Design review of a minibinder against Treponema Prp

The target was the ribosomal processing cysteine protease Prp from Treponema sp.

Target sequence: MITVSLVLTQDGCFVSVSAKGHALQGSPGTDVVCAAVSVLIRTTLAVLDHGGRVLQVETAGRGTLDIKVTACKESDLPLLRYAGLFLHRGIAGVAAEYPASVEMREQRVTNSSIKVLEE

Starting binder: MREEVSEDSLEFLEDLAKNFSKEQLERVLELVESYFEERDIEPGKFISAFIEIFRERVKSLEN

A model of the two together, with the target as the first chain:
């Protein structure tokens, strides 16, 4: 079971994602579910790694990433909303395909959780 | 083993692809496809649809 914890603002902007689980030890990347979750998280990081955002990236456990956004430019807010929607729908899509292997937990936080910088 | 992805998921992926530049789409495709290729894993239904839709969007932007 892989548990994906997704944190969004009340407006749906991406704040953080982490994936944790007891997927196969010693066989990272051989599990299609682990690969799918990892790819979705890494895609989000690749998209967000522009525009001067402050991202905190950590790997926790086997082949997973923890991504957290602490600040962004005001012009980046629409991108953060799409990233949040992407991860929510993406992980939900994988979970629907493999319901015994993936669980998503969603949390909403205040919009001030992300510091919006002047452009 | 055919891709069977809900209409809501397909609509989302198509709409999402429209919000990225061609360069972003290409970066994402390279990341996703190489990730599975390097590990010799065949993607599931959702990721396969994701790849297909993003590739179709890139192709449409070449014209």
């Amino acid at each position: 079971m892989i548990t994906v914890s997704l944190v969004l603002t009340q407006d749906g902007c991406f704040v953080s994602v982490s994936a944790k689980g007891h997927a196969l030890q010693g066989s990272p990347g051989t599990d299609v579910v682990c690969a799918a979750v990892s790819v979705l998280i890494r895609t989000t990081l690749a998209v967000l790694d522009h525009g001067g955002r402050v991202l905190q990236v950590e790997t926790a456990g086997r082949g997973t990433l923890d991504i957290k956004v602490t600040a962004c430019k005001e012009s980046d807010l629409p991108l953060l909303r799409y990233a949040g929607l992407f991860l929510h729908r993406g992980i939900a899509g994988v979970a629907a395909e493999y319901p015994a292997s993936v669980e998503m937990r969603e949390q909403r936080v205040t919009n001030s959780s992300i510091k919006v910088l002047e452009e | 083993m055919r891709e069977e992805v809900s209409e809501d998921s397909l609509e989302f992926l198509e709409d999402l692809a429209k919000n990225f530049s061609k360069e972003q789409l290409e970066r994402v495709l390279e990341l996703v496809e190489s990730y599975f290729e390097e590990r010799d894993i065949e993607p599931g239904k959702f990721i396969s649809a994701f790849i297909e839709i993003f590739r179709e969007r890139v192709k449409s932007l070449e014209n």

All structures and effects on binding described here were predicted by computer, and none was measured.

The first trial was F46L+I47L, in the binder's third helix. Phe46 lay against the target's Gly90 and Gly93 and made a backbone hydrogen bond to Glu97, while Ile47 touched the target's Ala36 and Leu40. Scored against the target, the variant showed a loss in predicted affinity. It could not be placed with confidence, so there were no new contacts to read, and neither swap could be blamed individually.

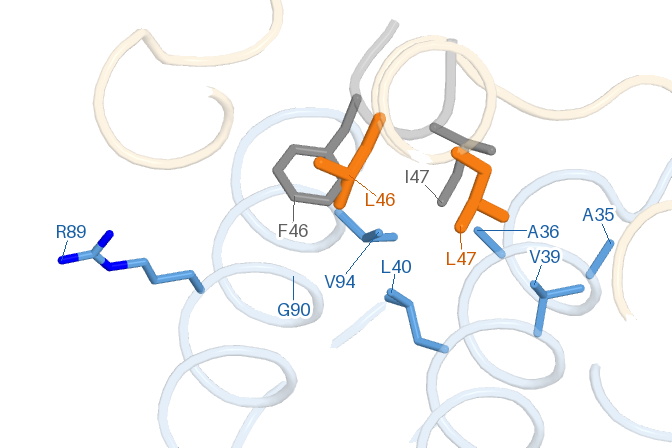
F46L+I47L near the target's Ala36, Leu40 and Gly90, with old side chains in gray, new ones in orange and target residues in blue. Throughout, dashed lines are the polar contacts of just the one model drawn; the text follows the consensus of the predictions, so the two can differ.

Trial 2, R39I, replaced an arginine in the binder's second helix that had no lasting contact with the target. Scoring placed its predicted binding below that of the parent, the best design so far. The modelled pose was again unreliable, and the contacts offered no explanation.

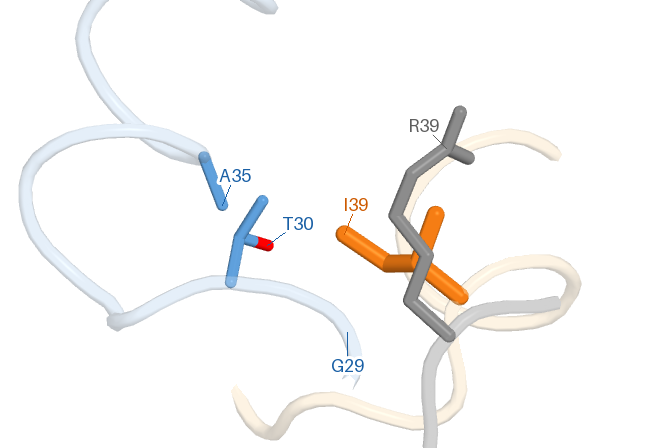
R39I with the target's Gly29, Thr30 and Ala35.

Trial 3 was N19I, in the first helix, where Asn19 hydrogen-bonded to the target's Tyr82 and rested against it. For predicted binding, the swap was about neutral and was not kept. Ile19 still touched Tyr82 but had no polar group to offer, suggesting that nonpolar contact could stand in for this hydrogen bond.

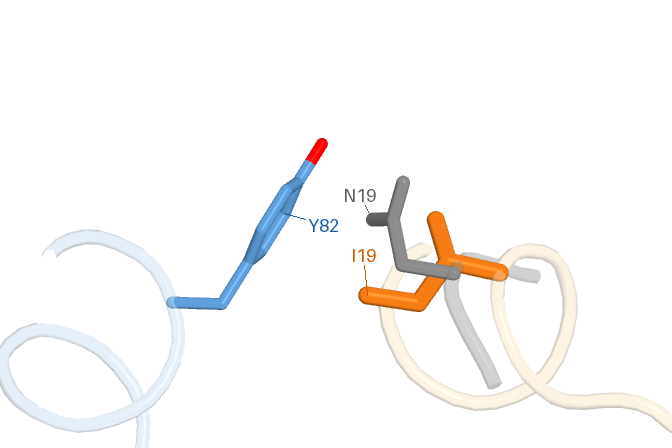
N19I beside the target's Tyr82.

Trial 4 combined F20I+V28I+F50M. The binder's Phe20, in a loop, touched the target's Val47; Val28, in the second helix, touched Thr43; and Phe50, in the third, touched Phe86. The variant showed a large gain in predicted affinity and became the parent. Ile20 and Met50 kept the same partners, while Ile28, longer by one carbon, also reached the target's Ala46.

Elsewhere, the binder's Ser9 gained a hydrogen bond to Arg89, Phe12 reached Tyr82 and Leu13 reached Phe86, while Phe46 gave up Gly93 and its bond to Glu97. Trading two rigid rings for slimmer side chains may have let the helices settle more closely, but no swap could be credited alone.

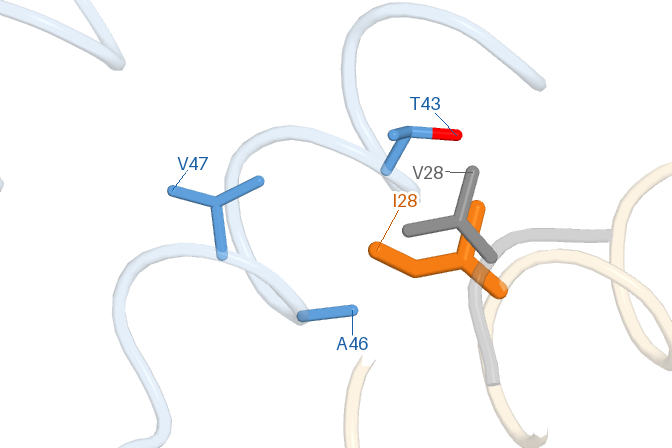
V28I with the target's Thr43, Ala46 and Val47.

Trial 5 was R27H+I28V, in the second helix. The binder's Arg27 formed a salt bridge with the target's Asp49, and Ile28 touched Thr43 and Ala46. Predicted binding fell far below the parent's. His27 only grazed Ala46 and Val28 retained just Thr43, although the binder's Tyr35 gained a hydrogen bond to Ser38. Histidine is shorter than arginine and usually uncharged, so the lost salt bridge, the reduced packing or both could have been responsible.

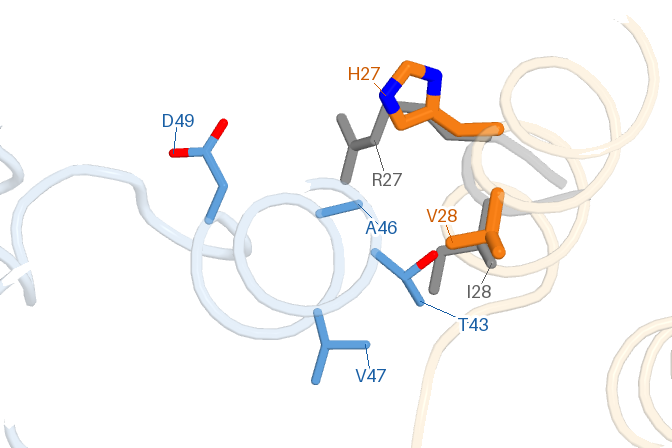
R27H+I28V near the target's Thr43, Ala46, Val47 and Asp49.

Trial 6, S9N, changed the first-helix serine that hydrogen-bonded to the target's Arg89. As far as computed binding went, the swap was beneficial, and it was carried forward. Asn9 kept the hydrogen bond and also lay against Arg89, and the binder's Lys45 picked up contact with Glu97. The larger amide probably helped by accepting a hydrogen bond while covering more of the arginine.

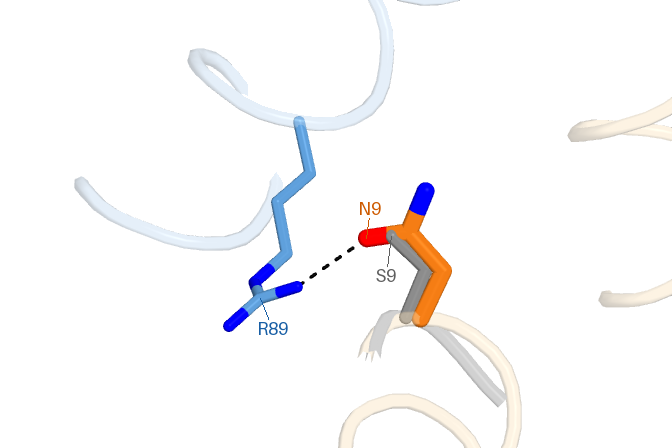
S9N beside the target's Arg89.

Trial 7 was F36V+F46L. The binder's Phe36, in the second helix, covered the target's Ala35 and Val39, and Phe46 by now sat among Leu40, Phe86, Arg89 and Gly90. The variant showed a large loss in predicted affinity. No dependable pose emerged. Shrinking both aromatic side chains may have removed too much nonpolar surface, but their shares could not be separated.

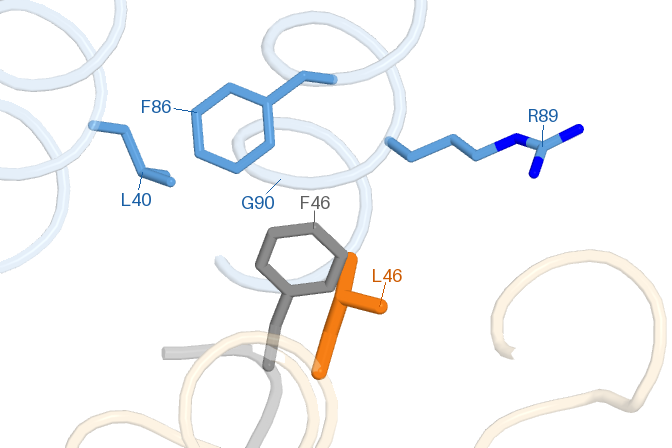
F46L with the target's Leu40, Phe86, Arg89 and Gly90.

Trial 8 was N9S+Q24M+K45L. The binder's Asn9 bonded to and lay against Arg89, and Lys45, in the third helix, touched Glu97. Gln24, in the second helix, hydrogen-bonded to the target's backbone at Ala46 and Val47 and to His50, which it also leaned on. Scoring put predicted binding far below the parent's.

Ser9 scarcely reached Arg89, and Met24 touched the glutamine's partners without hydrogen-bonding to them. Leu45 stayed on Glu97 and added a backbone bond. The binder's Phe36 and Leu-free loop position Ile41 reached the target's Ala36 and Asp31 respectively, but Ile28 left Ala46. Undoing S9N and losing the glutamine's bonds were both plausible costs.

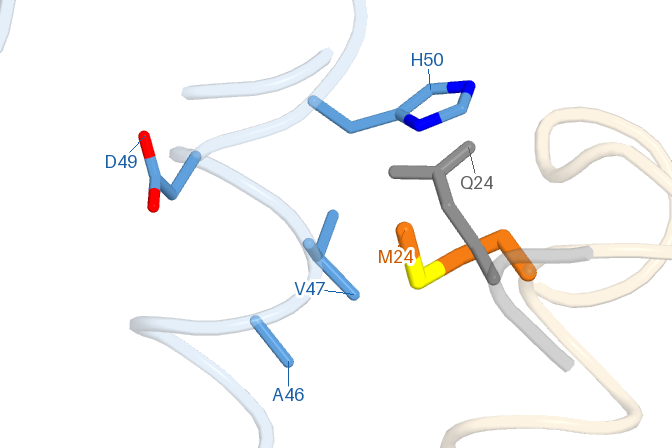
Q24M with the target's Ala46, Val47, Asp49 and His50.

Trial 9, L13Y, replaced a first-helix leucine that rested on the target's Phe86. The swap was predicted to be strongly detrimental to binding. Tyr13 itself looked well connected, touching Phe86, Arg89 and Gly90 and hydrogen-bonding to the backbone of Phe86 and Gly90. However, although the binder's Phe46 regained Gly93, Gln24 lost its bond to Val47, Ile28 left Ala46 and Lys45 left Glu97. The bulky ring may have levered the binder out of position, a cost that its local contacts concealed.

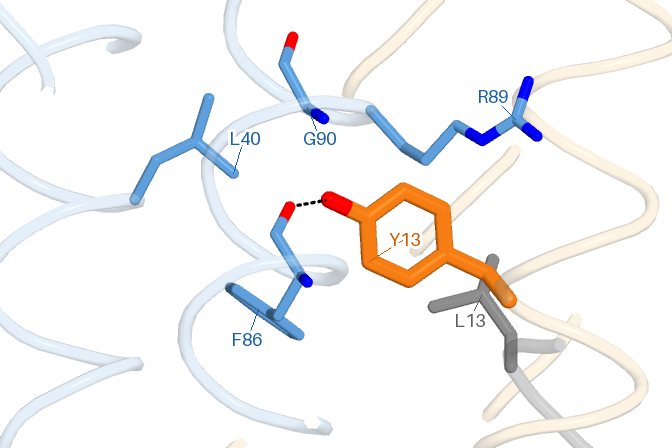
L13Y with the target's Leu40, Phe86, Arg89 and Gly90.

Trial 10 was R27E+F46D. The binder's Arg27 held the target's Asp49 through a salt bridge and a hydrogen bond to its backbone, and Phe46 occupied the patch around Leu40 and Phe86. The variant showed a large drop in predicted affinity. Glu27 made no persistent contact and Asp46 only brushed Gly93. The binder's Asn9 and Lys45 lost their partners, though Asp8 gained a backbone bond to Arg89. Either acid could have hurt, one by facing a like charge and the other by bringing charge to a largely nonpolar surface.

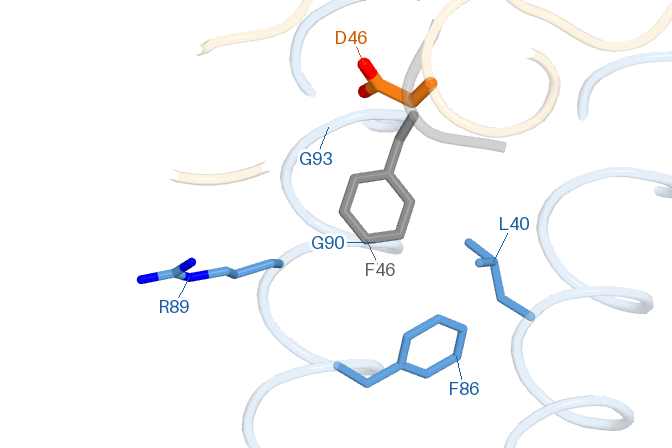
F46D with the target's Leu40, Phe86, Arg89, Gly90 and Gly93.

Trial 11 was Q24L, at the glutamine that hydrogen-bonded to the target's His50 and the backbone of Ala46 and Val47. Its predicted binding ranked far below the parent's. Leu24 touched all three but bonded to none. As with Met24 in trial 8, the binder's Ile28 left Ala46 while Phe36 and Ile41 picked up contacts. This single swap suggested that the amide mattered, probably because it satisfied polar target atoms that a hydrophobic side chain could only cover.

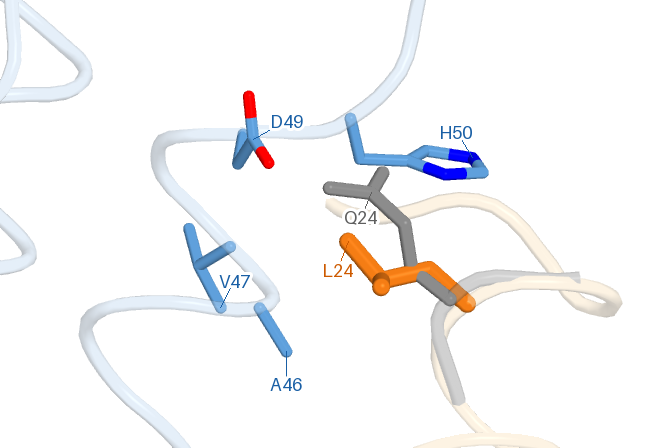
Q24L with the target's Ala46, Val47, Asp49 and His50.

Trial 12, F12E, changed a first-helix ring that spanned the target's Tyr82, Leu85, Phe86 and Arg89. For computed binding, it was highly detrimental. Glu12 touched only Arg89, the binder's Asn9 lost its hold on that arginine, and Asp15 lost a hydrogen bond to Tyr82. An acid beside an arginine might seem attractive, but it apparently could not replace broad hydrophobic cover.

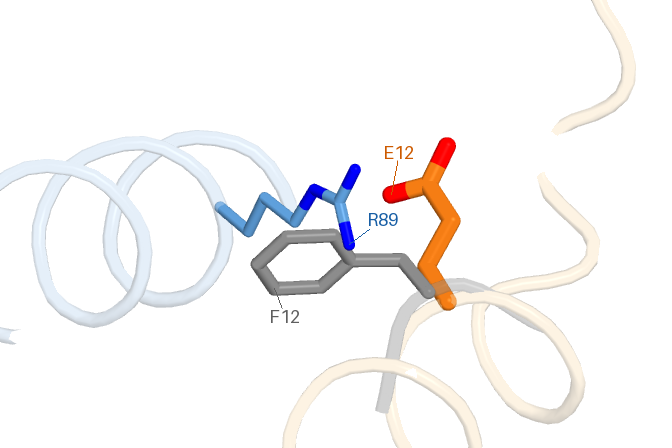
F12E beside the target's Arg89, with the old binder laid onto the new pose.

Trial 13 was F46L alone, at the ring that touched the target's Leu40, Phe86, Arg89 and Gly90. Scored against the target, it showed a large loss in predicted affinity. Leu46 met only Gly90 and Gly93, and the binder's Ile47 lost Ala36. Hydrophobicity alone was apparently insufficient. Glycine leaves a flat, open stretch on a helix, which a broad ring probably filled better than a branched chain. This fitted the losses in trials 1, 7 and 10, all of which removed the ring.

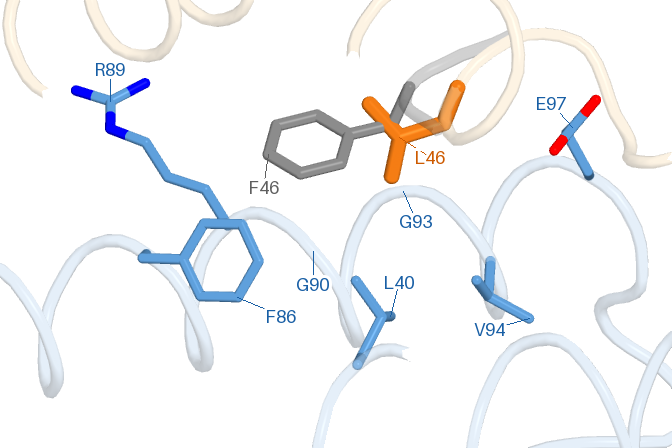
F46L with the target's Leu40, Phe86, Arg89, Gly90 and Gly93.

Trial 14 was S21P+F36M+G44N. In the binder's loops, Ser21 grazed the target's His50 and Gly44 grazed Glu97, while Phe36 covered Ala35 and Val39. Scoring placed predicted binding below the parent's. Pro21 settled on His50, Asn44 touched and hydrogen-bonded to Glu97, and Ile41 reached Asp31, but Met36 kept only Val39 and Lys45 lost Glu97. Reduced cover at position 36 or strain in the altered loops may have outweighed the additions.

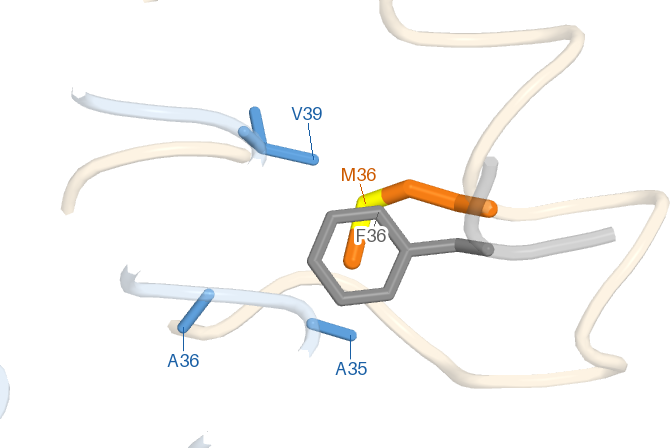
F36M with the target's Ala35, Ala36 and Val39.

Trial 15 was N19R+I41L. The binder's Asn19 bonded to and rested on the target's Tyr82, and Ile41, in the loop before the third helix, touched Val32. The pair was predicted to benefit binding and became the parent. Leu41 reached Asp31 as well as Val32. Arg19 lay against Tyr82, whose hydrogen bonds to the binder's positions 15 and 19 both disappeared, again suggesting that packing sufficed there. Leucine's different branching or arginine's long side chain against the ring could have helped, but neither was tried alone.

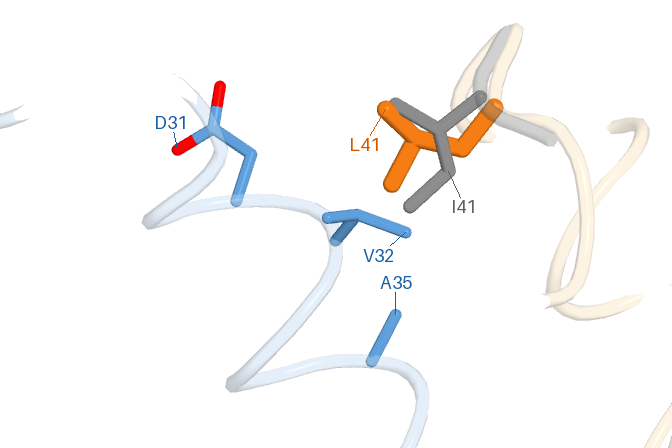
I41L with the target's Asp31, Val32 and Ala35.

Trial 16, L31I, changed a second-helix leucine that touched the target's Arg42. The variant showed essentially no change in predicted affinity and was not kept. Ile31 still met Arg42, and the binder's Ile47 gained Val39, while Gln24 stopped leaning on His50 and Arg27 lost its bond to the backbone of Asp49. Either isomer seemed able to cover the arginine's nonpolar stem.

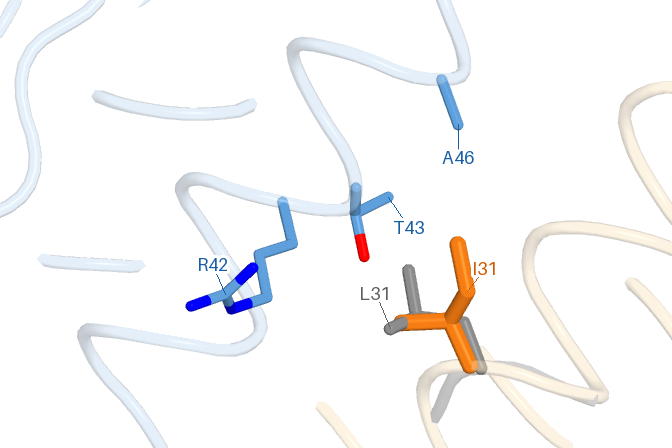
L31I with the target's Arg42, Thr43 and Ala46.

Trial 17 was E3K+L31I. Glu3, in the binder's N-terminal loop, had no regular target contact, and Leu31 touched Arg42. Predicted binding came out about level with the parent, which stayed in place. Lys3 also found no stable partner and Ile31 again met Arg42, so the charge reversal was probably too far from the interface to matter.

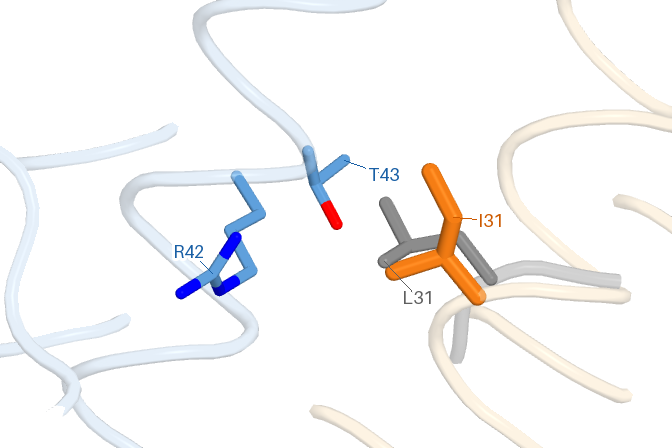
L31I with the target's Arg42 and Thr43.

The best design was the one from trial 15, carrying S9N+N19R+F20I+V28I+I41L+F50M. Its interface was modelled with confidence, and it was predicted to bind far better than the starting binder.

Final binder: MREEVSEDNLEFLEDLAKRISKEQLERILELVESYFEERDLEPGKFISAMIEIFRERVKSLEN

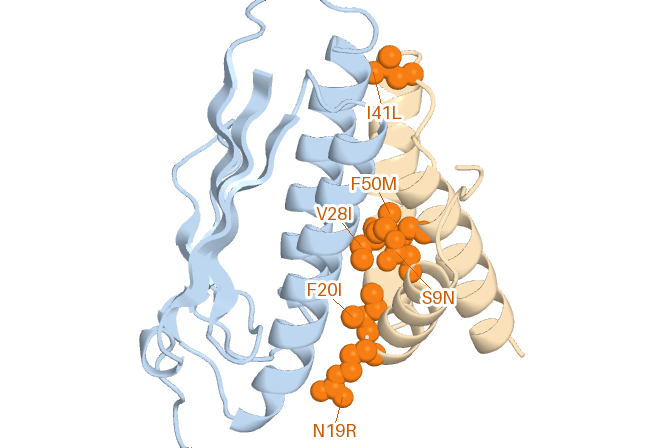
The whole final complex, with the target in pale blue, the binder in pale orange and side chains that differ from the start as orange spheres.

The predictions favored a hydrophobic center with a few specific polar contacts. The clearest needs were aromatic rings at binder position 12, over the target's Tyr82, Leu85, Phe86 and Arg89, and at position 46, over Leu40, Phe86, Arg89 and Gly90. Beside them, position 13 preferred leucine to tyrosine. Binder Ile20, Ile28 and Met50 were favored as a group, and Arg19 and Leu41 as a pair, while position 31 accepted leucine or isoleucine. The binder's Leu16, Val32, Tyr35 and Ile47 completed the packing, though none was tested alone.

Among the binder's polar residues, the predictions favored Gln24 for the target's backbone at Ala46 and Val47, and Asn9 for Arg89. Arg27, facing Asp49, and Phe36, over Ala35 and Val39, also looked worth keeping, though they were only changed alongside other residues. The changes to avoid were shrinking the central rings or replacing them with acids, making position 24 hydrophobic, crowding position 13 with tyrosine, and putting isoleucine at position 39, whose predicted cost went unexplained.